The target is a Toprim domain-containing protein from Nitrososphaerota.

Target sequence: MLVTEQEIQEIKKFVLQLNSMKDSIVAVEGKRDASALKRLGFSGEVIEFHRFGGIVNFADYVSRYEKIIILFDRDRKGRYLTGKTIQLLQRRTKIDLSFKRKLTSITNGKIRFTEQLICYESYLV

Starting binder sequence: GEEERQIGEQRANTYLDYILIVIEEDAEDAEDGEIDEEAGREGFSDAISFIPLYLENIAIIIKNQ

A model of the two together, with the target as the first chain:
């Protein structure tokens, strides 16, 4: 994948913005997604949806946080999970989709799976 | 008041962001030849159900300006 210098700077800014969020948790689908974010320099808490055995258990855990930042994959399953999370939690926890939309804009839609963010790692050193 | 306006704004933004995500990504899936009508219908069904909730929160914002 070819990566421009502007794209690299925007990814760095994205990670800084994500790290500045307080009293929030970042939700991803699985282990590889969480690893990709950590390797890009995210230092906050990441929760993996698939560790919870279902949406109800996931919702109970994340409701402890003031805000949940959703970074599920850009596919039909990810949209399904996002919609169900909103339905269950919107009146209990703030749900933030703005980082998901920023990432799509920064990458020009080239990244469908959150774990693919690892492709930026070597450029951020 | 201002707290109610901020809550309304936060919720309205969430509903709108999801609606836009569904519209934009479903179009991308169609261009790529992805065909999963059941999952696609579920995403659109959720997005449609969020429209009145979005409008409710817009009204809250206006009421508390």
């Amino acid at each position: 994948m070819l990566v421009t210098e502007q794209e690299i700077q925007e990814i760095k800014k994205f990670v800084l913005q994500l790290n500045s969020m307080k009293d929030s948790i970042v939700a991803v689908e699985g282990k590889r997604d969480a690893s990709a974010l950590k390797r890009l320099g995210f230092s906050g808490e990441v929760i993996e949806f698939h560790r919870f055995g279902g949406i109800v258990n996931f919702a109970d855990y994340v409701s402890r946080y003031e805000k949940i930042i959703i970074l599920f994959d850009r596919d039909r399953k990810g949209r399904y999970l996002t919609g169900k999370t909103i339905q269950l939690l919107q009146r209990r926890t703030k749900i933030d989709l703005s980082f998901k939309r920023k990432l799509t804009s920064i990458t020009n839609g080239k990244i469908r799976f959150t774990e693919q963010l690892i492709c930026y790692e070597s450029y951020l050193v | 008041g201002e707290e109610e306006r901020q809550i309304g704004e936060q919720r309205a933004n969430t509903y709108l962001d999801y609606i836009l995500i569904v519209i934009e990504e479903d179009a991308e899936d169609a261009e790529d030849g992805e065909i999963d009508e059941e999952a696609g219908r579920e995403g659109f069904s959720d997005a449609i159900s969020f429209i009145p909730l979005y409008l409710e929160n817009i009204a809250i914002i206006i009421k508390n300006q």

Every structure and outcome described here is a model's prediction, and none is an experimental measurement.

## Variant 1: Ile21 and Phe50

With arginine in place of Ile21 and aspartate in place of Phe50, predicted binding is far worse than that of the parent, the best design so far. In the parent, Ile21 lies against the target's Arg79, Leu97, Lys100 and Arg101, while Phe50 covers its Gly83, Ile86 and Gln87. The variant cannot be placed reliably on the target. Putting charges at two nonpolar packing sites is the likely cause, though their shares cannot be separated. Neither mutation is kept.

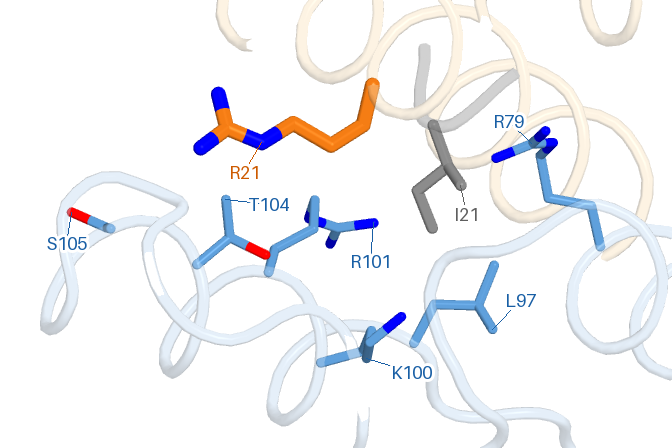
Arginine (orange) in place of Ile21 (gray), with target residues in blue, including Arg79, Leu97, Lys100 and Arg101. Dashes in these pictures mark polar contacts in a single prediction; some don't hold up in repeat predictions, and the text doesn't count them.

## Variant 2: Asp17

What is modeled here is glutamate in place of Asp17, and it appears to impair binding. Either acid touches target Leu97 and forms a salt bridge with target Arg101, although binder Gln10 now loses a hydrogen bond to the target backbone. The longer side chain may fit less comfortably, but the contacts offer no clear explanation. Asp17 stays.

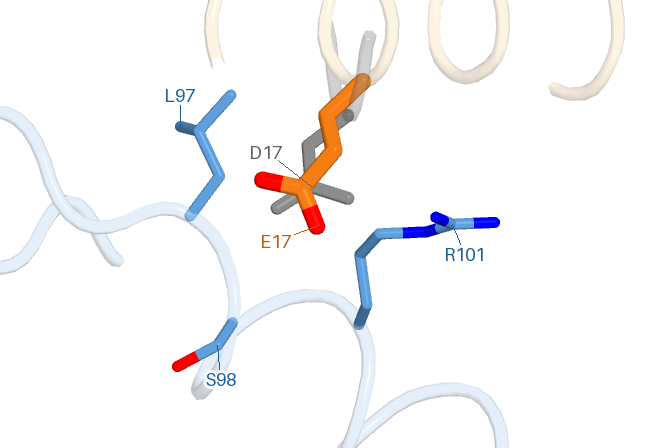
Glutamate in place of Asp17, beside target Leu97, Ser98 and Arg101.

## Variant 3: Asp46

Once tryptophan is in place of Asp46, affinity is predicted to be lower. The aspartate, on the binder's second helix, makes a salt bridge with target Lys84 and a hydrogen bond with target Gln87. Tryptophan trades both for packing against the target's Tyr80 and Gly83, and several contacts shift along the binder's first helix. The added bulk seems a poor exchange for two polar links, and Asp46 is retained.

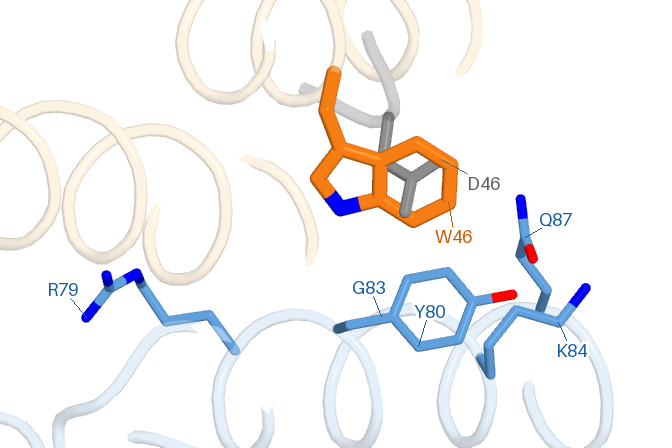
Tryptophan in place of Asp46, with the parent overlaid on the new pose, near target Tyr80, Gly83, Lys84 and Gln87.

## Variant 4: Asp29

Introduce glutamate in place of Asp29 and the result is no real shift in predicted binding. The aspartate pairs with the target's Arg76, Arg79 and Arg112. Glutamate keeps the first two salt bridges but loses the third, along with the packing against Arg76. An acid near this cluster apparently serves at either length. The parent is unchanged.

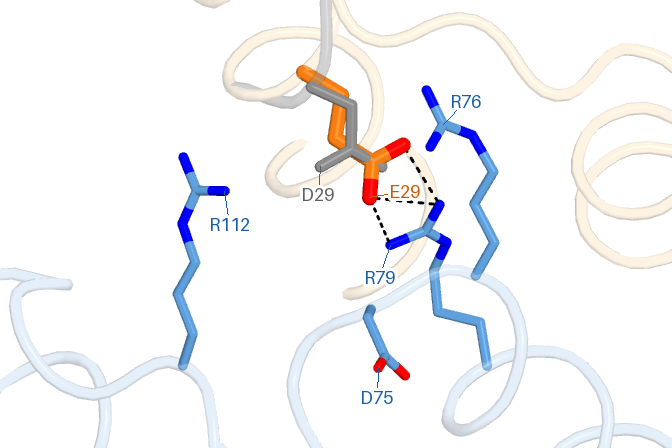
Glutamate in place of Asp29, among target Arg76, Arg79 and Arg112.

## Variant 5: Ile35

The modeled interface with valine in place of Ile35 is likely about as good as the parent's. Neither side chain makes lasting contact with the target from this binder loop, which may be why removing one carbon matters so little. The mutation is not carried forward.

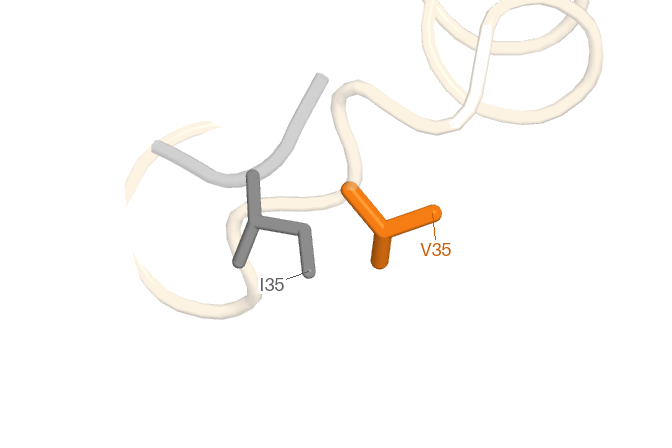
Valine in place of Ile35, with the parent overlaid on the new pose and no target residue near enough to draw.

## Variant 6: Tyr18

Histidine in place of Tyr18 is modeled next, and it appears to weaken binding. The tyrosine hydrogen-bonds to the backbone of target Arg79 and nestles among that residue and the target's Thr82, Gly83, Ile86 and Leu97. Histidine preserves the hydrogen bond and most of the packing but no longer reaches Gly83, and contacts rearrange elsewhere. The smaller, more polar ring probably fills the site less well. Tyr18 remains.

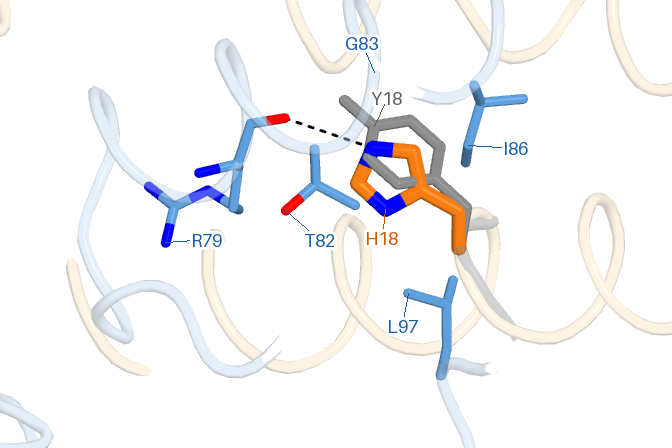
Histidine in place of Tyr18, against target Arg79, Thr82, Gly83, Ile86 and Leu97.

## Variant 7: Tyr18

Once threonine stands in place of Tyr18, affinity is expected to be far lower. No dependable bound arrangement emerges, so there are no new contacts to compare. A short, branched side chain presumably can neither span the surface that the ring covers nor reach the backbone of target Arg79. The order of tyrosine, histidine and threonine suggests that this site rewards a large aromatic group, and the parent keeps its tyrosine.

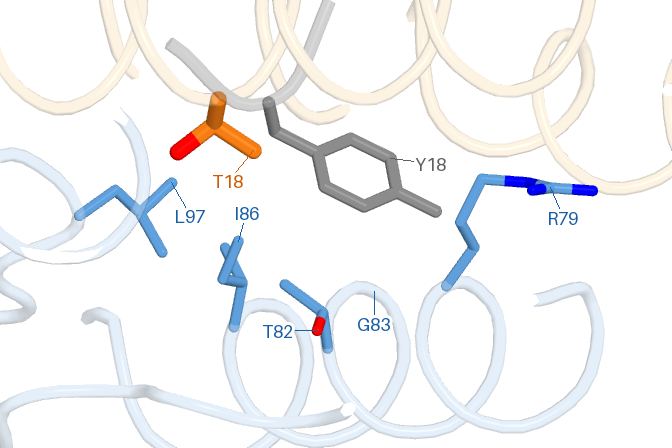
Threonine in place of Tyr18, with target Arg79, Thr82, Gly83, Ile86 and Leu97.

## Variant 8: Gly43

Introduce isoleucine in place of Gly43 and what follows is an improvement in predicted binding. Glycine makes no steady contact from the second helix, whereas isoleucine reaches the target's Arg76, Arg79 and Tyr80. Arginine has a hydrocarbon stem beneath its charged tip, so two arginines and a tyrosine can offer a good surface for a nonpolar group. Replacing glycine may also steady the helix.

Around target Arg76, the backbone of binder Asp36 gains a hydrogen bond, while binder Asp26 loses its salt bridge and Asp29 its packing. This variant becomes the parent.

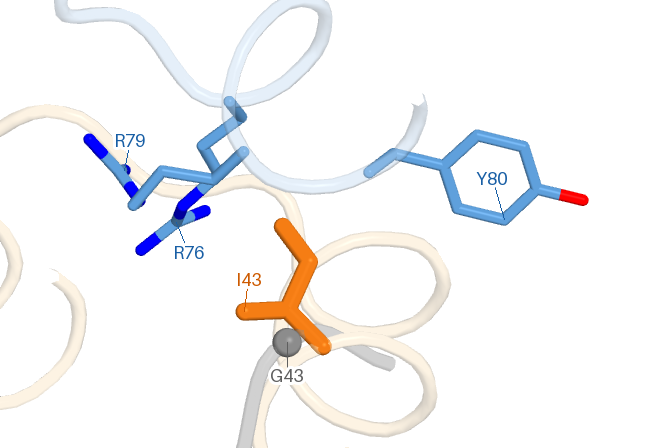
Isoleucine in place of Gly43, beside target Arg76, Arg79 and Tyr80.

## Variant 9: Asp26

The predicted interface with threonine in place of Asp26 is likely worse than the parent's. Direct contact is marginal either way: aspartate grazes target Arg76, and threonine grazes target Arg79. The cost may be indirect, since Arg76 loses its salt bridge to binder Asp29 and its hydrogen bond to binder Asp36, and Arg79 parts from binder Ile21. The variant is set aside.

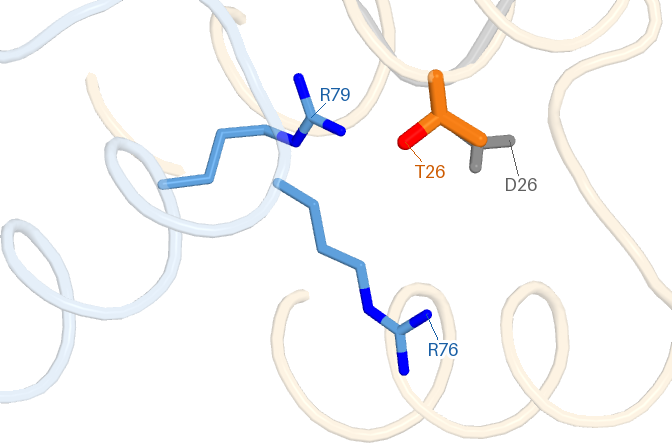
Threonine in place of Asp26, near target Arg76 and Arg79.

## Variant 10: Asp17 and Ile43

Modeled together, glutamate in place of Asp17 and arginine in place of Ile43 appear to impair binding severely. Glu17 still touches target Leu97 and Arg101 but forms no salt bridge. Arg43 brings a positive charge close to target Arg76 and Arg79 and, of the isoleucine's packing partners, keeps only Arg79. Glu17 alone is unfavorable in an earlier parent, so repulsion and lost packing at position 43 plausibly add to that penalty. Both mutations are dropped.

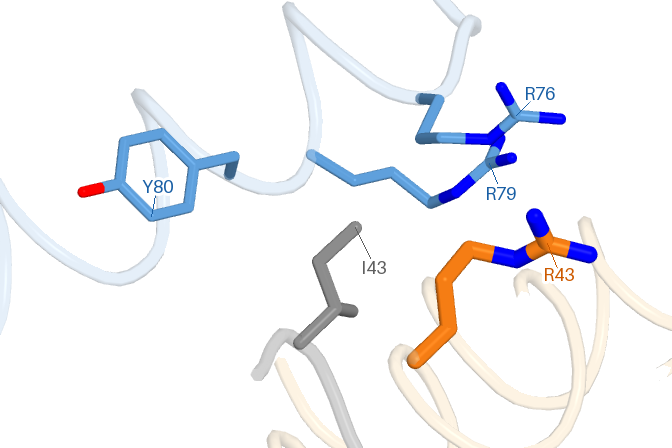
Arginine in place of Ile43, facing target Arg76, Arg79 and Tyr80.

## Variant 11: Gln10

With tryptophan in place of Gln10, affinity is predicted to be essentially unchanged. Glutamine rests on target Lys94 and hydrogen-bonds to the backbone of target Ile95. Tryptophan gives up that bond and lies against both residues of the strand. Either the exchange is even or the bond contributes little. Gln10 stays.

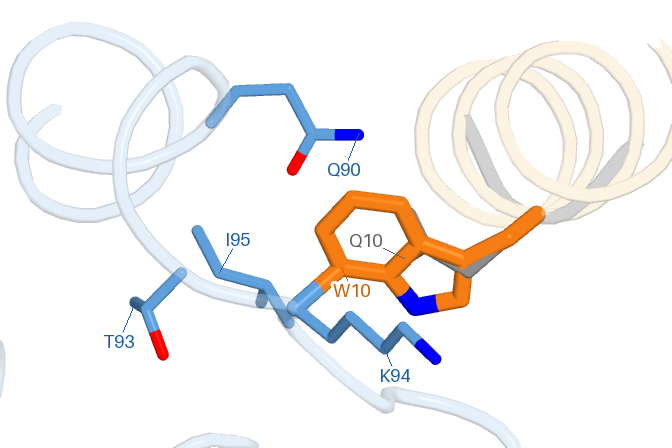
Tryptophan in place of Gln10, alongside target Lys94 and Ile95.

## Variant 12: Glu28 and Asp32

Put arginine in place of both Glu28 and Asp32 and the result is a steep decline in predicted binding. In the parent these acids pair with target Arg74 and Arg112, respectively. Arg28 now meets a like charge in Arg74, despite finding new contacts with the target's Thr104, Asn108 and Gly109, and Arg32 only brushes that glycine. Binder Tyr18, Ile21 and Asp29 lose contacts too. Charge reversal is a plausible cause, but this variant alone cannot show which position is responsible. The parent stands.

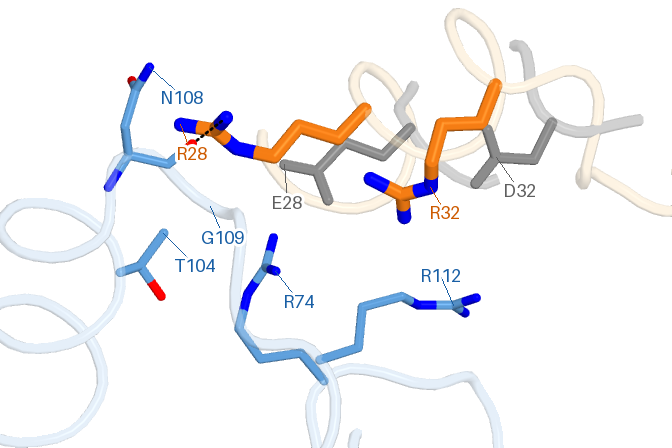
Arginines in place of Glu28 and Asp32, with target Arg74, Thr104, Asn108, Gly109 and Arg112.

## Variant 13: Gln10

Predicted binding with glutamate in place of Gln10 is likely on a par with the parent's. A salt bridge to target Lys94 replaces the hydrogen bond to the backbone of target Ile95. Nearby, target Gln90 loses packing against the first helix but gains a hydrogen bond with binder Tyr15. The new charge pair brings no evident net benefit and is not adopted.

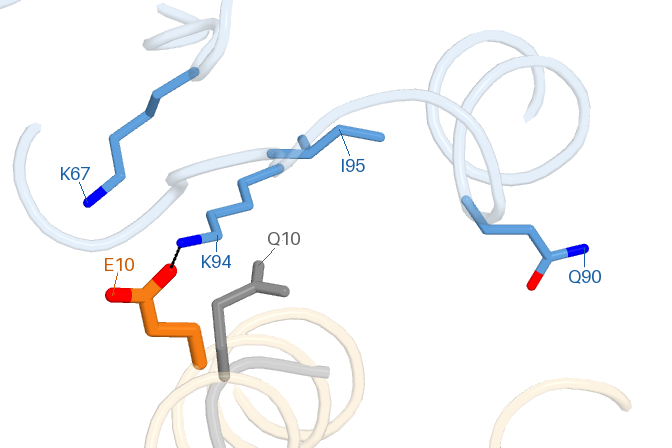
Glutamate in place of Gln10, near target Gln90, Lys94 and Ile95.

## Variant 14: Asp32

What is modeled in this case is arginine in place of Asp32 alone, and it appears to enhance binding. A salt bridge with target Arg112 gives way to packing between two like-charged side chains. Elsewhere, binder Asp26 gains a salt bridge with target Arg79, while binder Ile21 and Asp36 each lose a contact. Arginines can stack despite their charge, but these contacts do not clearly explain the gain.

This variant becomes the parent. It differs from variant 12 only at position 28, which points to the replacement of Glu28 as the source of that decline.

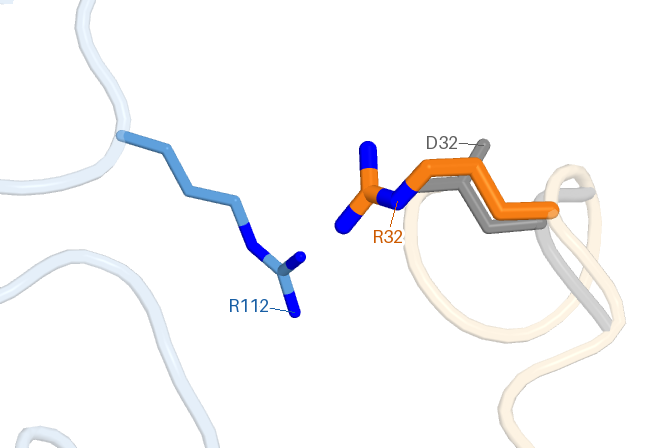
Arginine in place of Asp32, next to target Arg112.

## Variant 15: Gln10

Once serine is in place of Gln10, expected affinity is about the same. Serine scarcely reaches target Lys94 and makes no hydrogen bond to target Ile95. Since large, acidic and small replacements all fare alike, position 10 seems to contribute little. The parent retains glutamine.

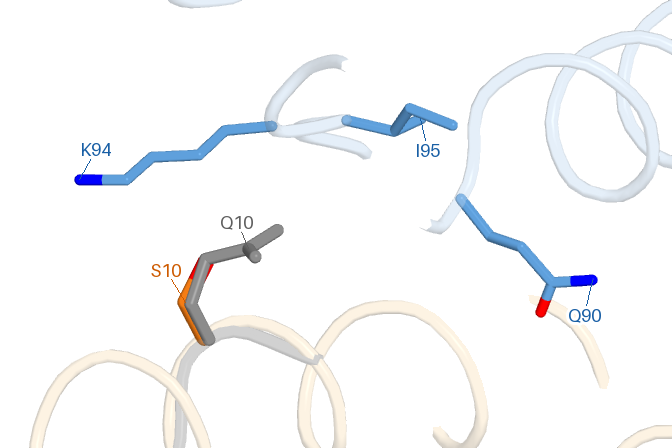
Serine in place of Gln10, with target Gln90, Lys94 and Ile95.

## Variant 16: Asp29

Introduce glutamate in place of Asp29, now alongside Arg32 and Ile43 in the binder, and there is no appreciable shift in computed binding. Of the aspartate's salt bridges to target Arg76, Arg79 and Arg112, only the one to Arg79 survives. As in variant 4, the presence of a negative charge may matter more than its exact partners. Asp29 is kept.

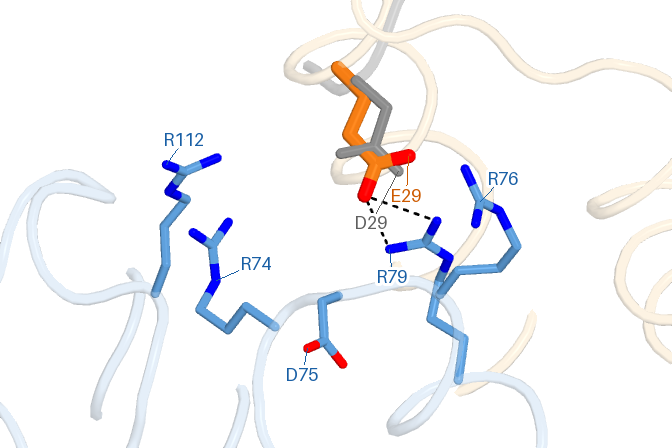
Glutamate in place of Asp29, near target Arg74, Arg76, Arg79 and Arg112.

## Variant 17: Asp26 and Gly40

The modeled interface with threonine in place of Asp26 and aspartate in place of Gly40 is likely better than the parent's. Thr26 gives up a salt bridge with target Arg79, while Asp40 forms one with target Arg76, which glycine only skims. Among other shifts, binder Asp29 regains its packing against Arg76 and binder Glu42 loses its salt bridge to target Lys84.

Because Thr26 alone is unfavorable in variant 9, Asp40 is the likelier source of the gain, although the parents differ and Asp40 is not tested by itself. Both mutations pass into the new parent.

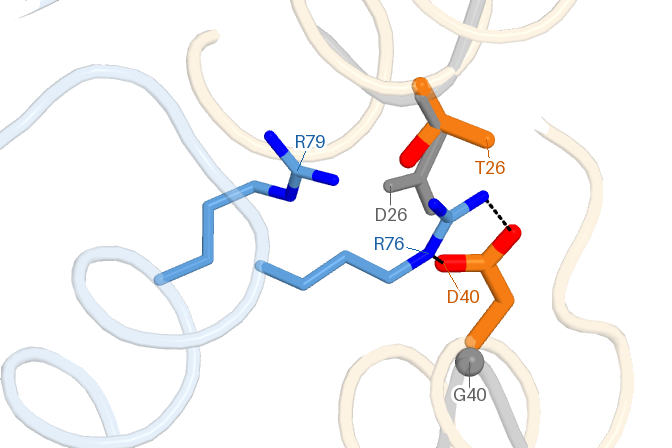
Aspartate in place of Gly40 and threonine in place of Asp26, with target Arg76 and Arg79.

## Variant 18: Arg32

Isoleucine in place of Arg32, as modeled, appears to leave binding largely unaffected. It makes only glancing contact with target Arg112, removing both the packing and the like-charge encounter, and binder Glu34 loses its salt bridge to that residue. Since isoleucine does about as well as arginine, the gain in variant 14 may owe more to removing aspartate than to arginine stacking. Arg32 stays.

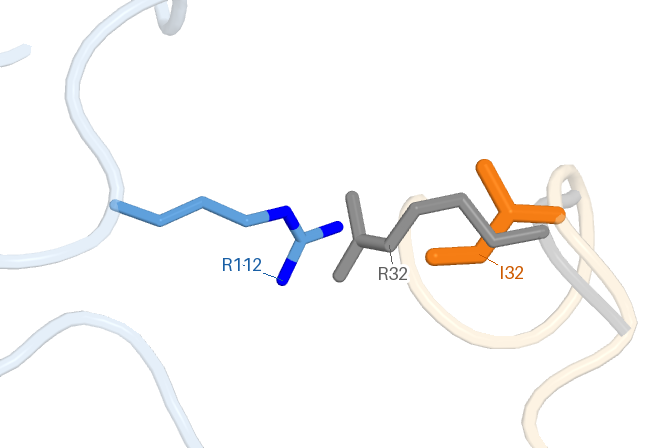
Isoleucine in place of Arg32, beside target Arg112.

## What the target asks of a binder

The best design overall is variant 17, which is predicted to bind far better than the start. It carries threonine in place of Asp26, arginine in place of Asp32, aspartate in place of Gly40 and isoleucine in place of Gly43.

Final binder sequence: GEEERQIGEQRANTYLDYILIVIEETAEDAERGEIDEEADREIFSDAISFIPLYLENIAIIIKNQ

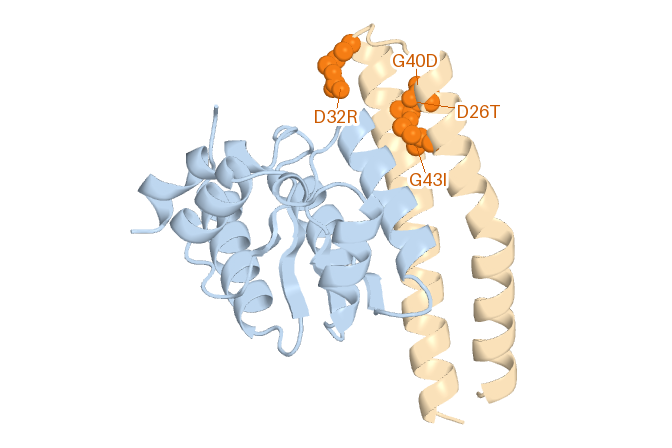
The whole final complex, with the target in pale blue, the binder in pale orange and the side chains that differ from the start as orange spheres.

The predictions favor a binder that combines close nonpolar packing with well-placed acids. Binder position 18 is best served by a large aromatic ring, with tyrosine ahead of both smaller replacements. Position 43 benefits from a nonpolar side chain such as isoleucine against the target's Arg76, Arg79 and Tyr80. Binder Ile21 and Phe50 extend the packing, although their importance is tested only as a pair.

Around this core, the favored binder acids are Asp17 facing target Arg101, Glu28 facing target Arg74, Asp46 facing target Lys84 and Gln87, and probably Asp40 facing target Arg76. Binder position 29 accepts either acid, position 10 tolerates varied side chains, and position 35 takes valine as readily as isoleucine.

The predictions disfavor shrinking Tyr18, putting charges at the nonpolar sites, lengthening Asp17, reversing the charge of Glu28, exchanging Asp46 for a bulky ring, or introducing Thr26 on its own. They also show that a basic surface does not call for an acid at every position: at binder position 32, arginine is favored over a salt-bridging aspartate, and isoleucine does about as well as arginine.